Interviewer: What is the target, and where is the site?

Designer: It is a YbaB/EbfC family nucleoid-associated protein from Streptosporangiaceae. The binder, a nanobody, is modelled against a mostly helical surface with adjoining loops. Every structure and outcome here is computed, with no experimental check.

Interviewer: The target sequence is: MFGFDLDPGDIREQDVDRAAEQAGRLEALLAEQEERLAGIVGTGTGDRVQVKASAAVDGRVLEVVLGPQAAREGSHVLAEEILLAVRRAQDDTRRQAEALLSAAVQEAVPGLDLAALDEQLNRPG

The starting nanobody, our first lead, is: QLQLVESGGGLVQAGGSMRLSCAASRNVFILLAGWHRQAPGKQRELVAKIKFRSTDYADSVKGRFTISRDNTKNTVYLQMNSLKVEDTAVYYCADVVLGANPVYWGQGTQVTVSS

The predicted pose of the binder on its target:
Amino acid sequence: MFGFDLDPGDIREQDVDRAAEQAGRLEALLAEQEERLAGIVGTGTGDRVQVKASAAVDGRVLEVVLGPQAAREGSHVLAEEILLAVRRAQDDTRRQAEALLSAAVQEAVPGLDLAALDEQLNRPG
Amino acid sequence: QLQLVESGGGLVQAGGSMRLSCAASRNVFILLAGWHRQAPGKQRELVAKIKFRSTDYADSVKGRFTISRDNTKNTVYLQMNSLKVEDTAVYYCADVVLGANPVYWGQGTQVTVSS
Repeated sequence: MFGFDLDPGDIREQDVDRAAEQAGRLEALLAEQEERLAGIVGTGTGDRVQVKASAAVDGRVLEVVLGPQAAREGSHVLAEEILLAVRRAQDDTRRQAEALLSAAVQEAVPGLDLAALDEQLNRPG
Repeated sequence: QLQLVESGGGLVQAGGSMRLSCAASRNVFILLAGWHRQAPGKQRELVAKIKFRSTDYADSVKGRFTISRDNTKNTVYLQMNSLKVEDTAVYYCADVVLGANPVYWGQGTQVTVSS
């Protein structure tokens, strides 16, 4: 019958050793996912006119496709819609990458709630 | 016991650069990390965050600050360039390490930017 009784905010030595094993497993799982991560293509659309953008995981814009009537509301609307589609495409790459990595974490460390920990990090201590 | 030790703060002239470091006292895998700051009389605010390969920044520091992580050294960094007087604050690091719940915080390091 043993346990480490630490103050909140402390990490126990047993938890550190288990974390090192889990980190190794996570690193191996992430290496298996490397081609999938590099191949992520995010997409985004405009709201008002037919504009679609795609982006790579590093943020590069890969393509912008305009529908037949994309300029019907003028060039200033079209420019805004292209920027919106591009931002949405880049956001989509981040969502896909985070989903892939979260799945790897869930496999390596079942029961870890990444979303809750991420929200904790957003708040002041 | 795990401790986070911040370093690199101090006095710097506006327009200058400074790098903050946040080193864990034990060998850990840092999964998520962030830097917060608290200016006198203000609420603590998230300045920069890193999650795997993704980084996010407060609008006030985008393009000037860069967060990075080196798990071989159990260390998180904040590179601050083009510093402004309004960047003056106590800077706190926060780490989420694999296998631990809750978030660990450093004690804070003062950054003072003079005009």

Numbering runs sequentially along each chain, without an antibody scheme. Suppose we have alanine in place of Asp95, a CDR3 residue with no stable target contact. Would binding be poorer?

Designer: No, it is predicted to be about as good, so the current lead stays. Alanine only grazes target Leu121, suggesting little contribution either way.

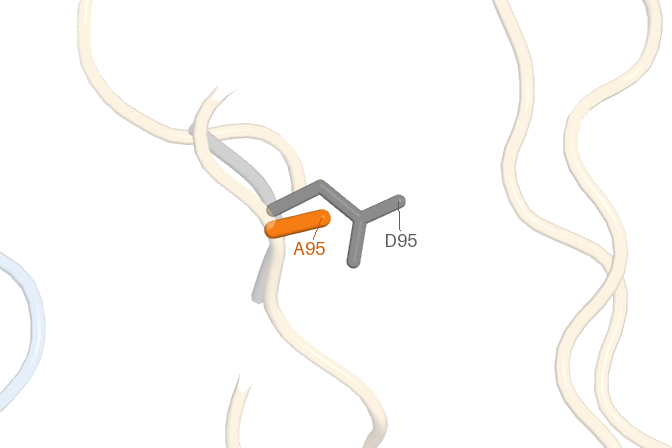
Alanine in place of binder Asp95, with the old side chain gray and the new orange; target residues, blue in close-ups, are too distant to draw. Only one of the repeated predictions is pictured each time, with dashes for its possible hydrogen bonds; some don't hold up in repeat predictions, and the text doesn't count them.

Interviewer: Is phenylalanine in place of Val97, also in CDR3 and without a lasting contact, likely to gain or lose affinity?

Designer: Neither, by prediction, and the swap is dropped. The ring reaches target Ile11 and Ala19, and the pose shifts. New polar contacts form, but binder Leu98 leaves target Val109, so gains and losses may cancel.

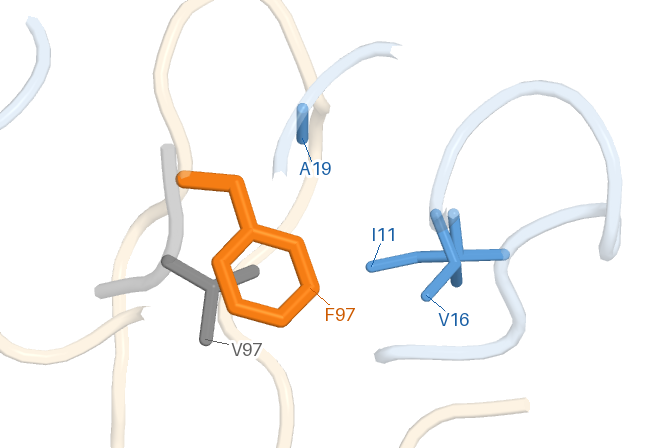
Phenylalanine in place of binder Val97, with target Ile11, Val16 and Ala19.

Interviewer: Binder Ala100 also lacks a regular partner. Should I prioritize tryptophan in its place?

Designer: There is no particular reason to; predicted binding holds, and alanine stays. Tryptophan meets target Leu6 and Asp15, but again the pose moves and the Val109 contact goes, perhaps offsetting the added packing.

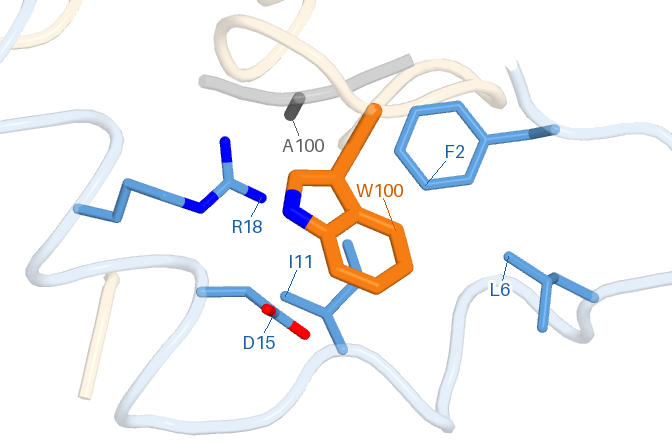
Tryptophan in place of binder Ala100, with target Leu6, Ile11 and Asp15.

Interviewer: In CDR2, Ser54 brushes target Arg94 and Glu98. How does arginine in its place compare with the current lead?

Designer: It matches closely in predicted affinity and is not kept. Arginine lies against target Arg94, where repulsion between positive charges may cancel the packing.

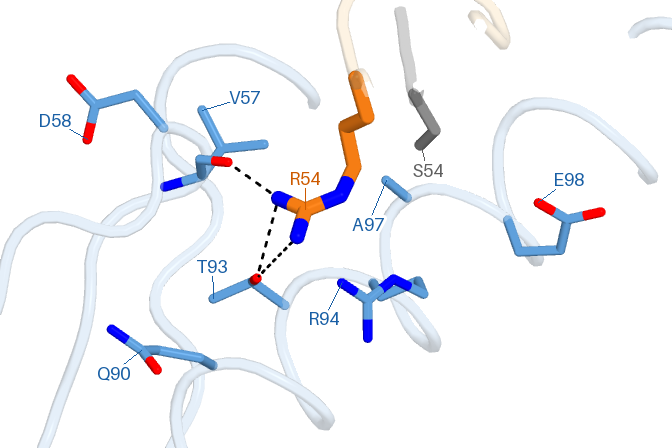
Arginine in place of binder Ser54, with target Arg94, Ala97 and Glu98.

Interviewer: Suppose we have asparagine in place of Phe52, which rests against target Leu101, Val105 and Leu114 from CDR2. Is that a poorer binder?

Designer: Yes, it is predicted to be poorer, so phenylalanine stays. No reliable pose emerges, but a small polar amide probably covers that hydrophobic patch badly.

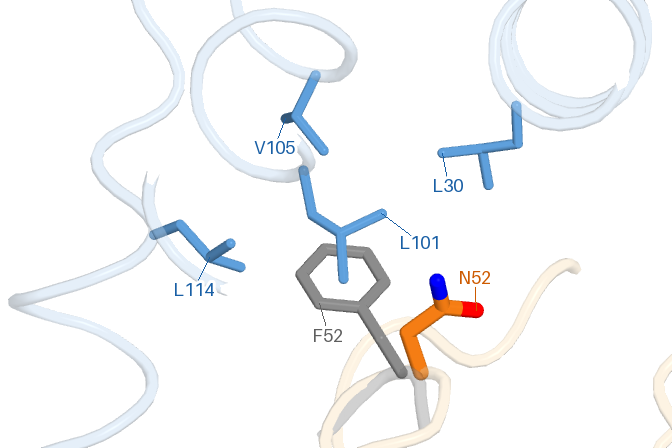
Asparagine in place of binder Phe52, with target Leu30, Leu101, Val105 and Leu114.

Interviewer: Assess glycine in place of binder Ser54, with its light touch on target Arg94 and Glu98. Gain or loss?

Designer: A predicted loss, so serine remains. The binder's placement is uncertain, and such faint contacts don't explain the drop. Since arginine is tolerated, glycine may make the loop too flexible.

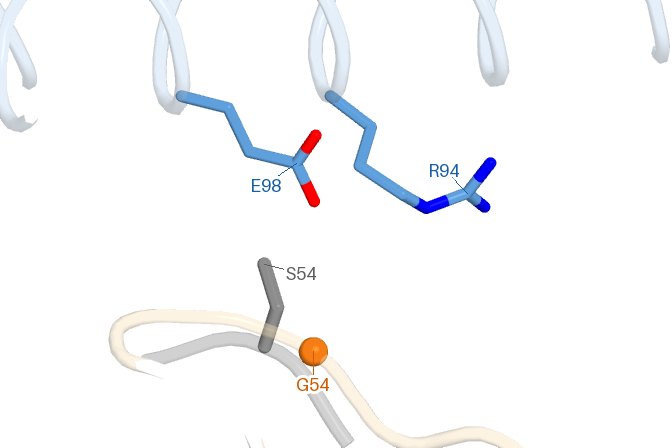
Glycine in place of binder Ser54, with target Arg94 and Glu98.

Interviewer: Leu98 in CDR3 contacts target Gln22, Ala23 and Val109. Does aspartate in its place deserve priority?

Designer: No, predicted binding falls sharply, and leucine stays. There is no dependable pose to inspect, but burying a charge against largely nonpolar surface is probably costly.

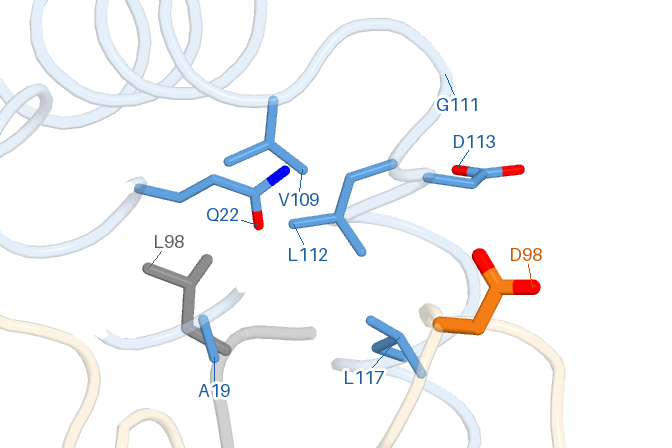
Aspartate in place of binder Leu98, overlaid on the earlier pose, with target Gln22, Val109 and Leu112.

Interviewer: Phe29 in CDR1 sits against target Leu26 and Glu27. How does aspartate in its place compare?

Designer: It far outperforms the start in predicted affinity and becomes the current lead. Aspartate nestles against target Ala23, Gly24 and Leu26, hydrogen bonding to the backbone of Gly24, Arg25 and Leu26. A compact carboxylate can accept bonds that a phenyl ring cannot, which may explain the gain. Elsewhere, binder Asn27 picks up target Ala23, and binder Phe52 adds target Leu30 and Ser102.

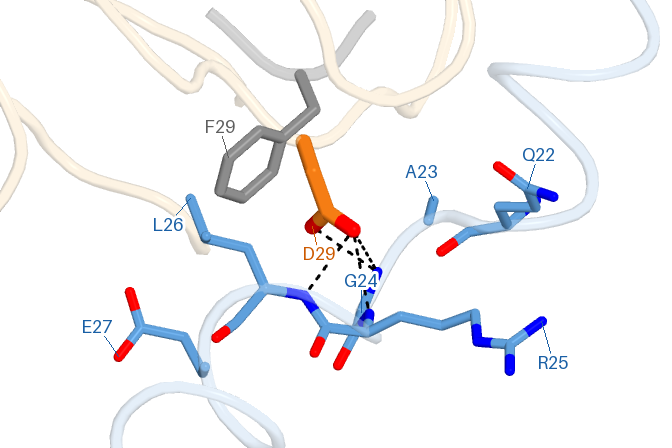
Aspartate in place of binder Phe29, with target Ala23, Gly24, Arg25, Leu26 and Glu27.

Interviewer: Suppose we add threonine in place of that Asn27, the CDR1 residue now touching target Ala23. Would binding suffer?

Designer: Yes, it is predicted to be far poorer, so asparagine stays. The complex cannot be placed with confidence. Threonine branches next to the backbone and may distort the loop.

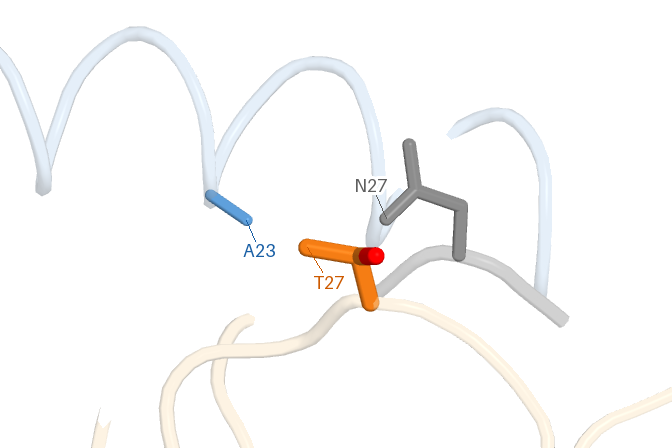
Threonine in place of binder Asn27, with target Ala23.

Interviewer: And valine in place of binder Asn27, at the same contact with target Ala23: gain or loss?

Designer: A large predicted loss, leaving the current lead unchanged. Again the pose is unresolved. Valine shares threonine's branching, which supports an explanation based on loop shape.

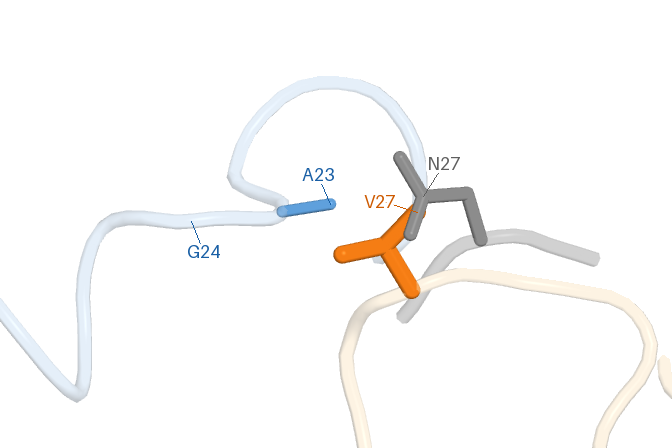
Valine in place of binder Asn27, overlaid on the earlier pose, with target Ala23 and Gly24.

Interviewer: Leu31 in CDR1 touches target Leu26 and Leu112. Should I prioritize phenylalanine in its place?

Designer: No, keep leucine; computed binding drops steeply. The ring retains target Leu26 but trades Leu112 for Leu114. Binder Asp29 loses its bond to target Gly24 and approaches the similarly charged Glu27, so the extra bulk seems to displace the loop.

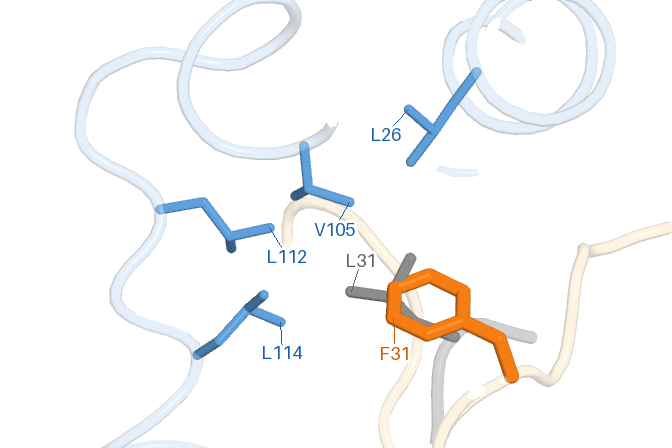
Phenylalanine in place of binder Leu31, with target Leu26, Val105, Leu112 and Leu114.

Interviewer: How does methionine in place of Pro102, a CDR3 residue lying against target Ile11, compare with the current lead?

Designer: It is predicted to bind better and takes over, carrying Asp29 along. Methionine leans on target Arg12, while binder Ala100 reaches target Asp15 and binder Asn101 bonds to the backbone of target Gly111. A few contacts elsewhere lapse, but removing the rigid proline may let CDR3 settle closer.

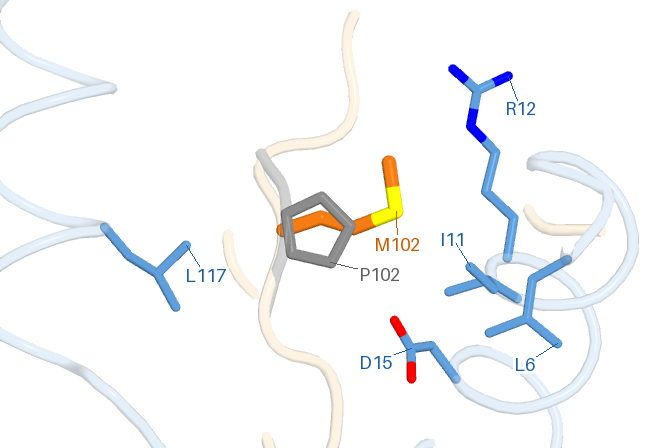
Methionine in place of binder Pro102, with target Ile11, Arg12 and Asp15.

Interviewer: Binder Asn27 now only skims target Ala19, Ala20 and Ala23. Suppose this round puts phenylalanine in its place. Is binding poorer?

Designer: Yes, by prediction, so asparagine remains. The ring meets target Val16 and Ala19, but binder Val28 loses target Ala19 and binder Ala100 loses target Asp15. Asparagine may matter more for shaping the loop than for touching the target.

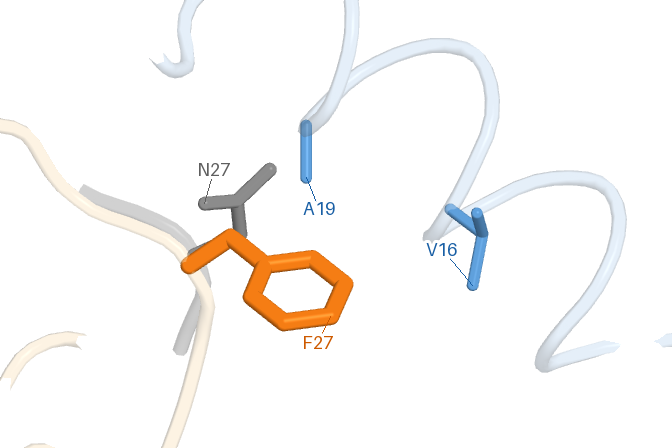
Phenylalanine in place of binder Asn27, with the old binder overlaid on the new pose beside target Val16 and Ala19.

Interviewer: Assess asparagine in place of binder Asp29, which bonds to the target backbone from Gly24 to Leu26. Does affinity rise or fall?

Designer: It is expected to fall greatly, and aspartate stays. The pose shifts, asparagine scarcely reaches target Ala23, and binder Arg26 loses its salt bridge to target Asp17. Aspartate and asparagine are similar in size, so the carboxylate itself appears important.

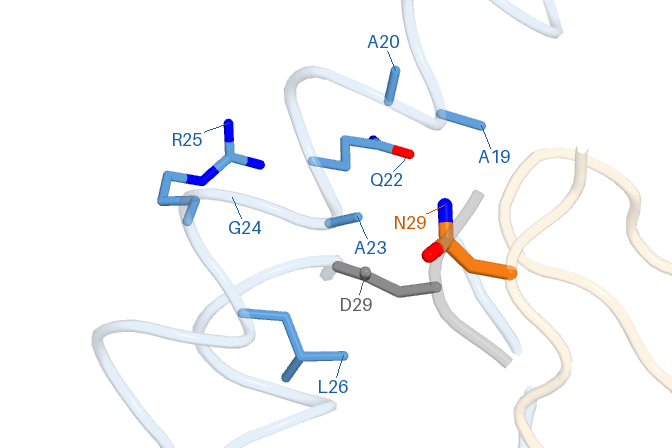
Asparagine in place of binder Asp29, with target Ala23, Gly24, Arg25 and Leu26.

Interviewer: Leu32 in CDR1 contacts target Leu114 and Asp118. Is histidine in its place worth prioritizing?

Designer: Yes, predicted binding rises, and it joins Asp29 and Met102 in the current lead. Histidine hydrogen bonds to target Asp118 and fits against Leu121. A polar ring probably suits that acidic neighbour better, even though binder Asp29 gives up backbone bonds to target Gly24 and Arg25.

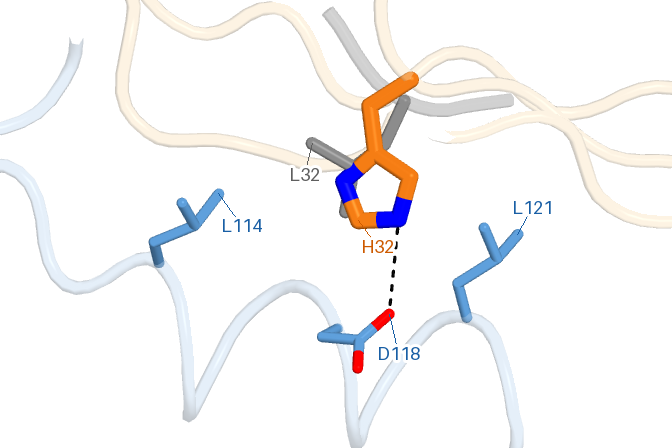
Histidine in place of binder Leu32, with target Leu114, Asp118 and Leu121.

Interviewer: Binder Phe52 now covers target Leu30, Leu101, Ser102, Val105 and Leu114. How does leucine in its place compare?

Designer: It falls far short in predicted affinity and is dropped. Leucine makes only glancing contact, and binder His32 loses its bond to target Asp118. As asparagine also fares worse here, the patch seems to need size as well as hydrophobicity.

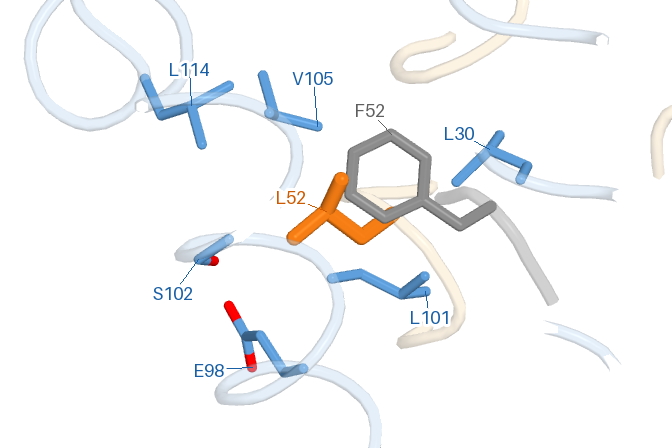
Leucine in place of binder Phe52, with target Leu30, Leu101, Val105 and Leu114.

Interviewer: Which design comes out best overall?

Designer: The one carrying Asp29, His32 and Met102. It is predicted to bind far better than the start, with moderate confidence in its interface. Its sequence is: QLQLVESGGGLVQAGGSMRLSCAASRNVDILHAGWHRQAPGKQRELVAKIKFRSTDYADSVKGRFTISRDNTKNTVYLQMNSLKVEDTAVYYCADVVLGANMVYWGQGTQVTVSS

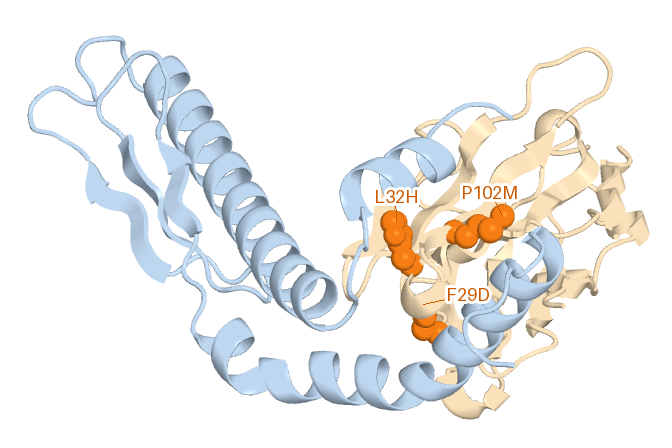
The final complex, with the target pale blue, the binder pale orange and side chains that differ from the start as orange spheres.

Interviewer: What does this target want from a binder?

Designer: The predictions favor hydrophobic packing supported by well-placed polar groups. On the binder, that means a large aromatic at 52 against the target's Leu101 and Val105 patch, leucines at 31 and 98, and a small carboxylate at 29 near target Ala23 and Leu26. They also favor histidine at 32 facing target Asp118, which forms salt bridges with binder Lys49 and Lys51, and methionine over proline at 102.

They argue against shrinking 52, enlarging 31, putting an acid at 98 or neutralizing 29. They also disfavor glycine at 54 and branched or bulky replacements for Asn27, positions that touch the target only lightly but may hold the loops in shape.